Biochemist: The target is class 1 fructose-1,6-bisphosphatase from Chloroflexota: MISLDDYIIQNSDNSPENKAIFEIIFKISDGVIEISKLLYGPESKDLFGKHGGENIHGEQVEKLDLIATDVFLRNFVQSEYISAIGCEELDDIKQLQNSSTSTSYVIMMDPLDGSSNVDVSVSIGSIFGVWENSFDYSDFKSYKGSNQKMAMYAIYGPNTVLVIGYDSKVVSFILDSESKFVLLDQNIKLPKNSQYYSVNESNYRNWSNEVQKYIDNLRGDKSLTQRYVGSLVADFHRNLLKGGIHLNPMNINTRKSKLRLMYEANPLAYIINIVGGESFSKGMDTLELEPEGIHQTVSLIIGNANLAKNVE

The starting minibinder has 66 residues: MDEERYEEAMRLAREVAENSKSPFAVVGAKYSIELLERLESLLAKGNEDVREWIDEIKERLRRDLQ

Modelled complex:
Amino acid sequence: MISLDDYIIQNSDNSPENKAIFEIIFKISDGVIEISKLLYGPESKDLFGKHGGENIHGEQVEKLDLIATDVFLRNFVQSEYISAIGCEELDDIKQLQNSSTSTSYVIMMDPLDGSSNVDVSVSIGSIFGVWENSFDYSDFKSYKGSNQKMAMYAIYGPNTVLVIGYDSKVVSFILDSESKFVLLDQNIKLPKNSQYYSVNESNYRNWSNEVQKYIDNLRGDKSLTQRYVGSLVADFHRNLLKGGIHLNPMNINTRKSKLRLMYEANPLAYIINIVGGESFSKGMDTLELEPEGIHQTVSLIIGNANLAKNVE
Amino acid sequence: MDEERYEEAMRLAREVAENSKSPFAVVGAKYSIELLERLESLLAKGNEDVREWIDEIKERLRRDLQ
């Protein structure tokens, strides 16, 4: 049984990047352990309160989002390798260094993805993308998804699983009963055959004709099963392991999209690209979009290359 | 102003940790205390960008007391 610590020791090459990225991985993993304890511990009962017609669970979910944010920020501000953090819960990027000539990294994160599902016990996650610091935060083009050096996510489901895309490999760890991450899969590969497609079909009338036709073709494919959990990380993780695609197309009537480029789409696109999948947003390869801001939203079609099509 | 900013945020966090009836608010205040201590250290080293963070934490803590 190989721990995360042992895996890192076995795979360290002493380069400055490798050292920094592995420290960031540790900081993330420690935060995931803390959040997992909170989610599965007695405090989670606050999420299930009900009584004579009043329900306060929405306020507790909002508090949980902020707690998760602070857990990770607390860990990241301790690292000399982290120069800036962008986060769903923060309006602006938070800079930790005034100036630096040394190599450092920027983290974009969604600390608790899908948290609106916590009060119904649906799996949720955390998502991280990591870029080398460019020192010019006015030029978001430096933070294209293809420029990521590492991406990670955690899923808080029947087990807590950590998935790491780094150095052309995707590796997973499972949290054990002693709150230690142990190696689950040292080299994840997409299955040759896809089993699933996932999309919120209640939005069908809001899609373009091209997207509607694409979905109709998926419905007609007897080799596929529609499976939509409604938690991005959960739907993505299933499709990563079993084969398939996840779709969040643009609403053509409002011209709005829901997913965040920097801390949802880009990290997942980085991971799927390592394993030979594809990702499309706004009619482009997700990883090649030039970002316009840390909270920018995009559409997403992501998964196995034989199914994913650039139809927007 | 920096010392006052930090001391007020810490006072609010301790008040939430000691007096709130919400278990999540109590846990959140614990993490706020730890984050504030680390931000104060950065501020002492000249990282002026953390002032806004401390103010955001303080405002959140005020809402937890209301």

Where do they meet?

Structural biologist: All the structures and effects here come from computational predictions of the interface, not measurements. Binder helices 2 and 3 cover a mostly helical target surface, where hydrophobic L47, L66, I67, L73 and V77 lie among charged K63, D70 and R74. A target loop spanning L90 to N98 borders the site.

Biochemist: What does G46→K/D49→N do in the binder?

Structural biologist: Predicted binding is about the same. Loop residue 46, previously without a steady partner, only grazes target N98 as lysine. In helix 3, N49 settles against target Q95, but contacts with target D46 and D70 are lost elsewhere. The starting design remains the current lead.

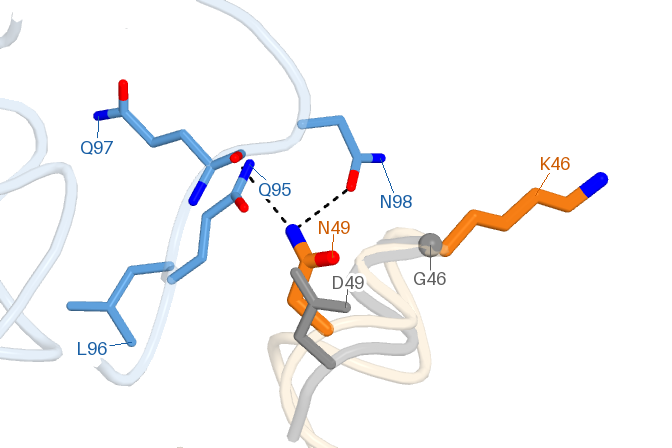
G46→K/D49→N near target Q95, L96, Q97 and N98, with old side chains gray, new ones orange and target residues blue. In every panel, a dashed line is a polar contact in that particular model; the discussion ignores those that don't recur across predictions.

Biochemist: And E52→Q, in helix 3?

Structural biologist: Again, predicted binding hardly changes. Glutamine removes a negative charge near target D92 and just brushes target K94, suggesting that the repulsion costs little. The mutation is not kept.

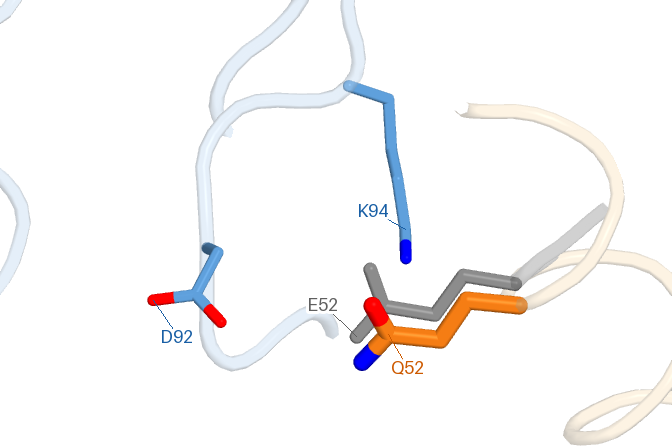
E52→Q beside target D92 and K94.

Biochemist: What about G46→L/E56→D?

Structural biologist: Predicted binding is much weaker, and the mutant cannot be placed reliably. Binder E56 in helix 3 normally forms a salt bridge with target K94. The shorter aspartate may fit poorly, or the loop may resist leucine, but the two effects cannot be separated.

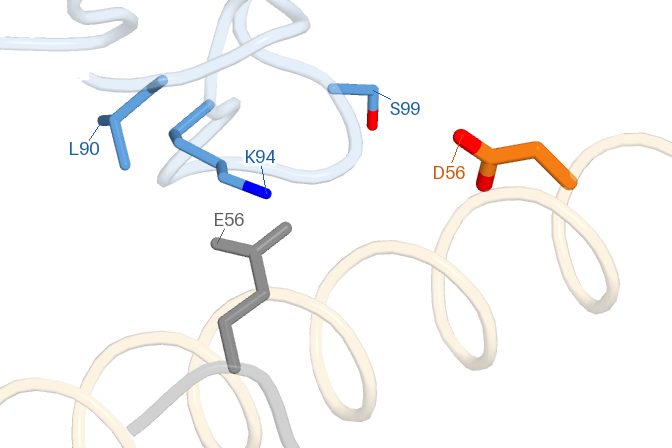
E56→D overlaid on the lead's pose, near target L90, K94 and S99.

Biochemist: How does E3→R/K21→P/G28→L fare?

Structural biologist: Its predicted binding is far weaker. In the lead, E3 in helix 1 and loop residue K21 have no steady target contacts, while G28 in helix 2 grazes target I67. With no dependable pose for the mutant, the contacts cannot identify a cause.

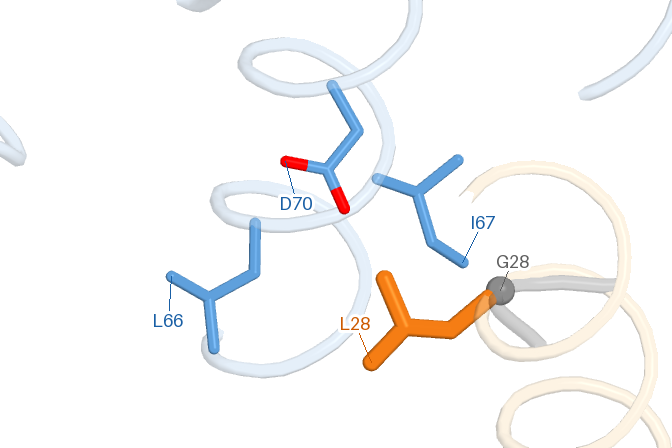
G28→L superimposed on the lead's pose, facing target L66, I67 and D70.

Biochemist: And L35→F/N47→L?

Structural biologist: This pair gives weaker predicted binding and an uncertain placement. Binder L35 in helix 2 ordinarily rests against target D70, L73 and V77, and loop residue N47 hydrogen-bonds to the backbone of target L96. A leucine side chain cannot make that bond, and phenylalanine adds bulk; either could matter.

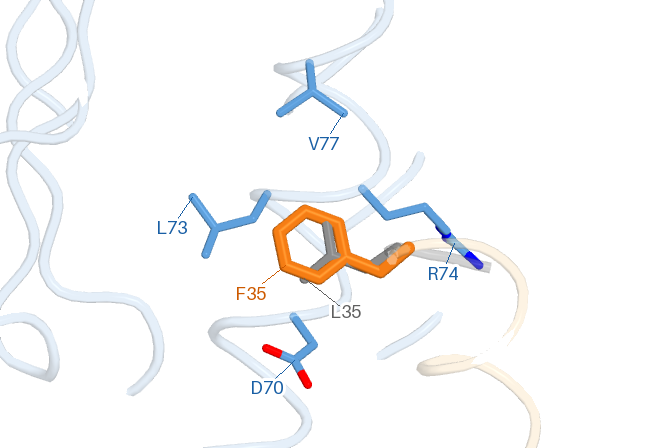
L35→F laid onto the lead's pose, among target D70, L73, R74 and V77.

Biochemist: What about L35→I alone?

Structural biologist: Predicted binding is weaker here too, with no reliable pose. Isoleucine is similarly hydrophobic but branches nearer the backbone, so leucine's shape or greater helix preference probably matters.

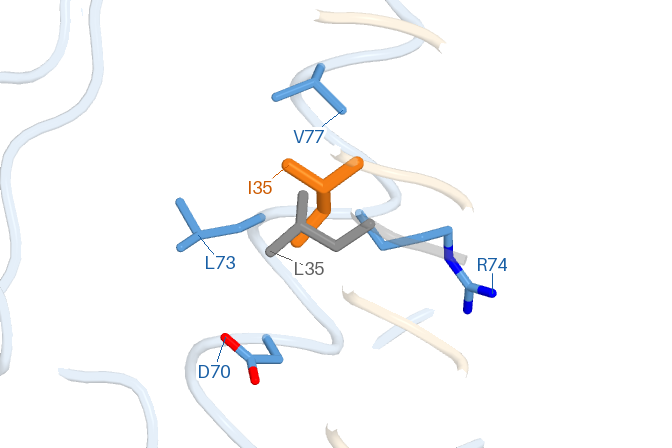
L35→I with target D70, L73, R74 and V77.

Biochemist: What happens with S32→T, in helix 2?

Structural biologist: Predicted binding becomes stronger. Serine scarcely reaches target D70, whereas threonine hydrogen-bonds to it, perhaps because the added methyl group orients the hydroxyl. Although binder F24 loses contact with target Q60 and K63, this mutant becomes the current lead.

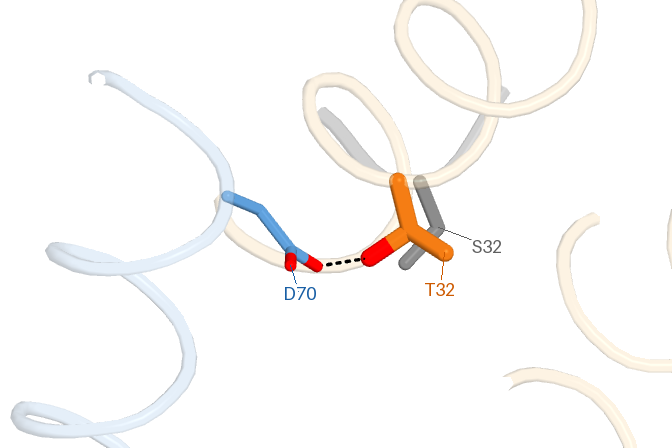
S32→T beside target D70.

Biochemist: And R38→K/W53→Y on that background?

Structural biologist: Predicted binding is much weaker, and no convincing pose emerges. In the lead, R38 in helix 2 lies along target R74, V77 and Q78, bonding to the R74 backbone despite their like charges. Binder W53 in helix 3 covers target L73, V77, K94 and L96. Both replacements are conservative, and neither can be blamed alone.

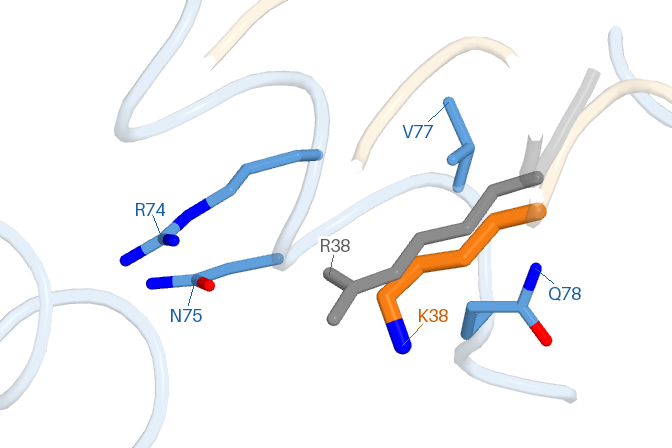
R38→K overlaid on the lead's pose, near target R74, N75, V77 and Q78.

Biochemist: How about Y31→R/R60→L/R63→Q?

Structural biologist: That mutant has far weaker predicted binding and no trustworthy placement. It removes the helix 2 tyrosine that hydrogen-bonds to target E34 and lies against target I67, V71 and R74. In helix 3, it gives up R60's salt bridge to target D70 and contact with target L66; binder R63 has no steady partner. The losses at 31 and 60 are both plausible causes.

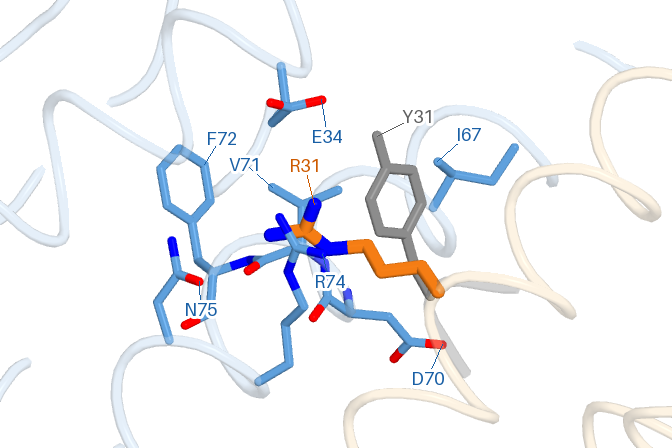
Y31→R laid onto the lead's pose, with target residues including E34, I67, V71 and R74.

Biochemist: What does G28→L do by itself?

Structural biologist: It makes predicted binding much weaker. Glycine only skims target I67, and without a reliable pose for the leucine mutant, the contacts offer no explanation.

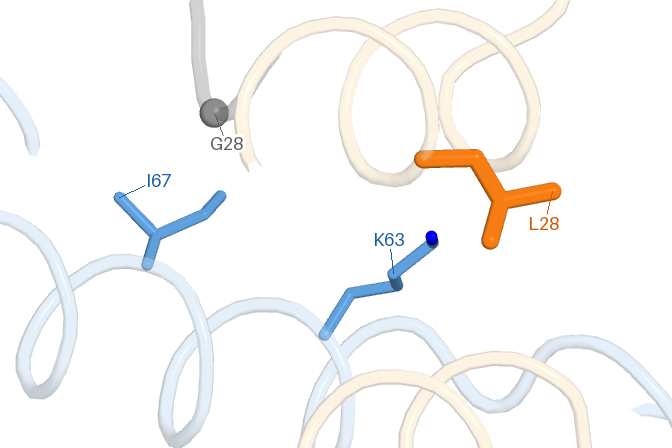
G28→L superimposed on the lead's pose, near target K63 and I67.

Biochemist: And G28→L/L42→Q?

Structural biologist: Predicted binding is much stronger, making this the current lead. L28 now nestles against target L66, I67 and D70. Farther along helix 2, where L42 only brushes target V77 and L96, Q42 lies against target L96 and Q97 and hydrogen-bonds to the Q97 backbone. Binder F24 gains target F48, Q60 and K63, while binder S22 loses its bond to target Q60.

Only L42→Q separates this from the previous mutant, so glutamine may anchor a pose that accommodates L28. Its effect without L28 is unknown.

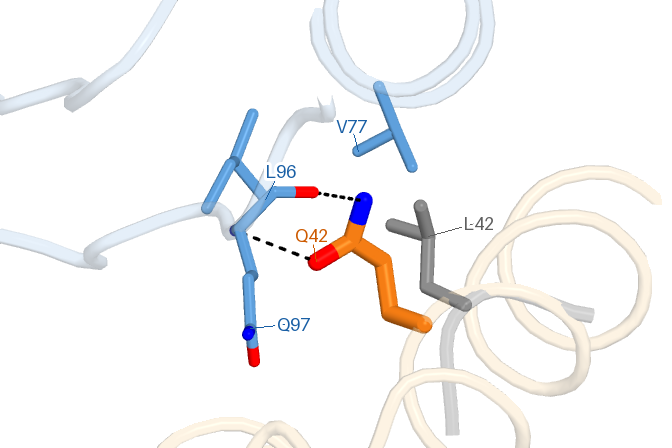
L42→Q beside target V77, L96 and Q97.

Biochemist: What about R38→A/W53→M/E56→Q?

Structural biologist: Predicted binding is stronger, and all three mutations join the current lead. A38 still touches target R74 and Q78 but loses the backbone bond. M53 keeps target K94 while releasing target L73 and V77. Q56 gives up both the salt bridge to target K94 and a like-charge encounter with target D92. Elsewhere, binder V27, L35 and K45 gain target L38, D70 and Q97, respectively. Less bulk and charge may let the helices settle, though no single mutation can take the credit.

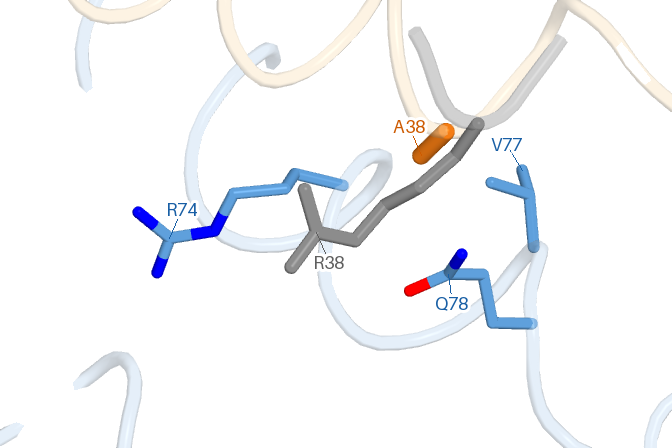
R38→A near target R74, V77 and Q78.

Biochemist: How does L28→F/R60→L compare?

Structural biologist: Its predicted binding is weaker, and the pose shifts. F28 retains target L66 and I67 and adds target K63. L60 loses the salt bridge to target D70 and instead meets target E59, E62 and K63, charged company for a leucine. Either that exchange or the larger ring could be responsible.

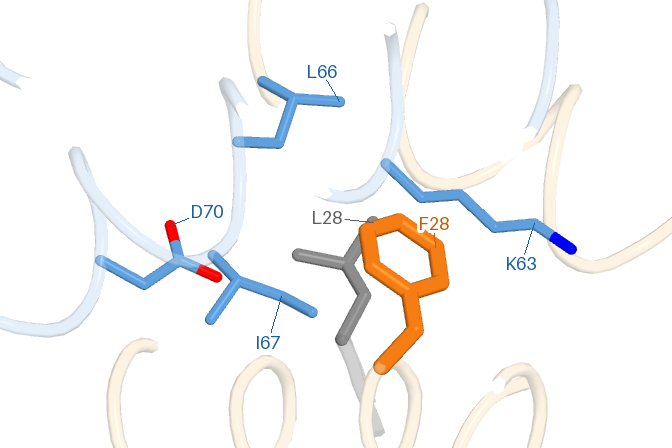
L28→F among target K63, L66, I67 and D70.

Biochemist: And Q42→Y/K45→Q, both in helix 2?

Structural biologist: Much weaker predicted binding results. In the lead, both residues hydrogen-bond to the backbone of target Q97, and Q42 also bonds to target N98. Y42 instead bonds to the backbone of target V77, while Q45 has no steady partner. Releasing the target loop is the likely cost.

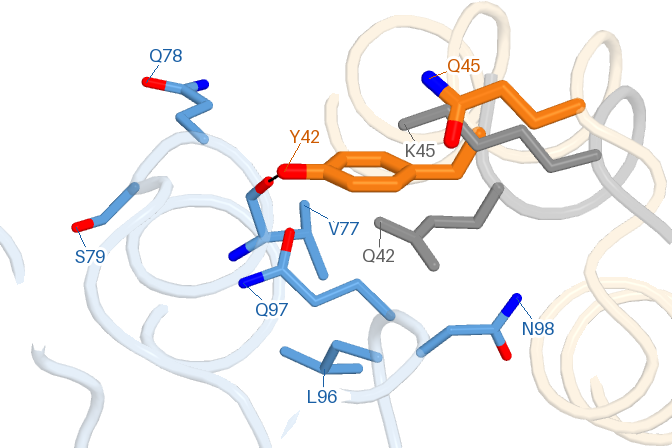
Q42→Y/K45→Q with target residues including V77, L96, Q97 and N98.

Biochemist: What of F24→Y/Q42→V/K45→F?

Structural biologist: Predicted binding is far weaker, with the placement unresolved. The side chains of V42 and F45 cannot hydrogen-bond to the target loop. Tyrosine also adds a hydroxyl where F24, early in helix 2, sits among target L47, F48 and I56. Any of these could contribute.

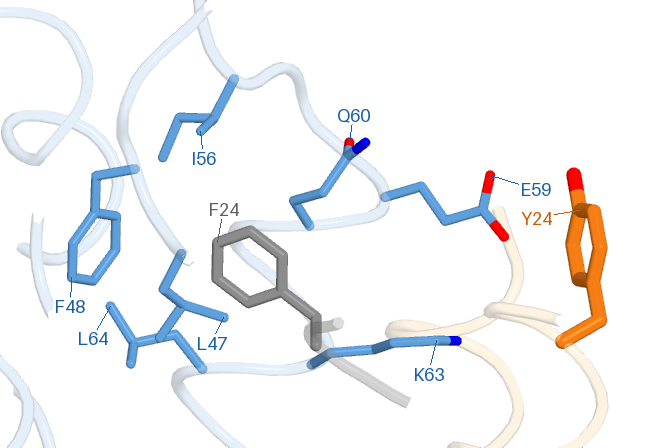
F24→Y overlaid on the lead's pose, with target residues including L47, F48, I56 and Q60.

Biochemist: And L39→M, in helix 2?

Structural biologist: Predicted binding is essentially unchanged. Both side chains rest on target V77, which seems to accept either hydrophobic shape. The lead keeps leucine.

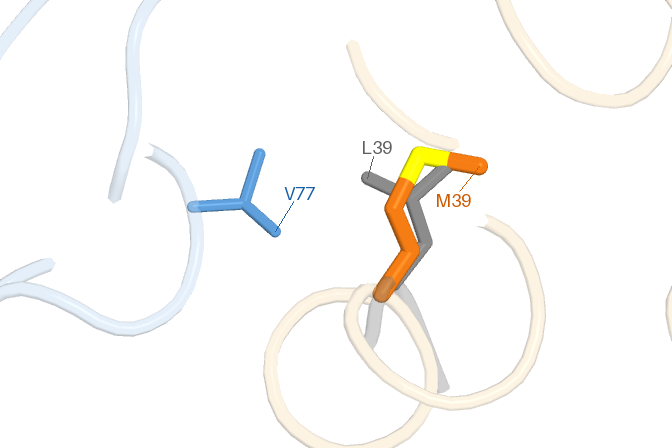
L39→M beside target V77.

Biochemist: What does Q56→F do?

Structural biologist: It leaves predicted binding about level. Glutamine grazes target L90 and D91, and phenylalanine merely brushes target E89, apparently finding little surface to bury. Glutamine stays.

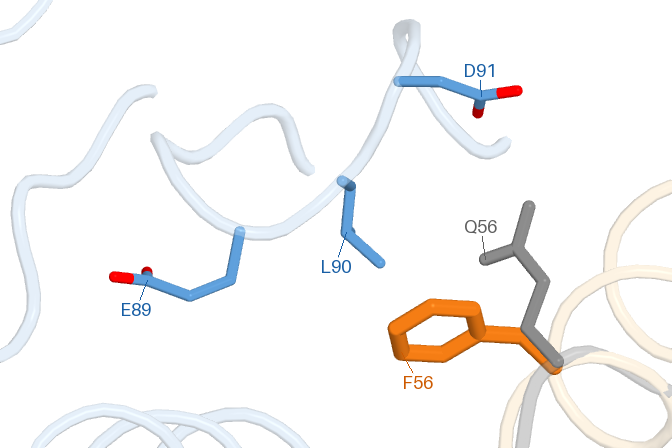
Q56→F near target E89, L90 and D91.

Biochemist: Which design is best overall?

Structural biologist: The one carrying G28→L/S32→T/R38→A/L42→Q/W53→M/E56→Q, with much stronger predicted binding than the start and a confidently modelled interface: MDEERYEEAMRLAREVAENSKSPFAVVLAKYTIELLEALESQLAKGNEDVREMIDQIKERLRRDLQ

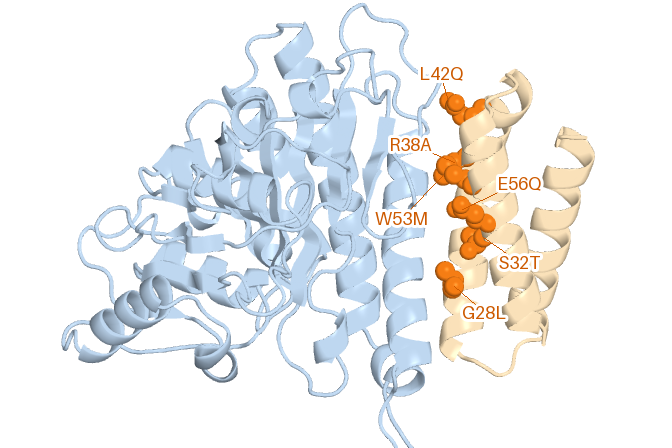
The final complex, with the target pale blue, the binder pale orange and side chains that differ from the start as orange spheres.

Biochemist: So what does this target want from a binder?

Structural biologist: The predictions favor a hydrophobic face on binder helix 2: F24 against target L47 and F48, L28 against target L66 and I67, Y31 over target V71 and bonded to target E34, and L35 against target L73. Leucine or methionine serves at binder position 39.

They also favor polar anchors. Binder T32 and R60 engage target D70, binder E52 and D64 pair with target K94 and K63, and binder Q42 and K45 hold the backbone of target Q97. Alanine, methionine and glutamine at binder positions 38, 53 and 56 are favored as a set.

In the binder, the predictions argue against isoleucine at 35 and against L28 without Q42. Hydrophobic or aromatic replacements at 42, 45 and 60 also look unfavorable, though that evidence comes only from combined mutations.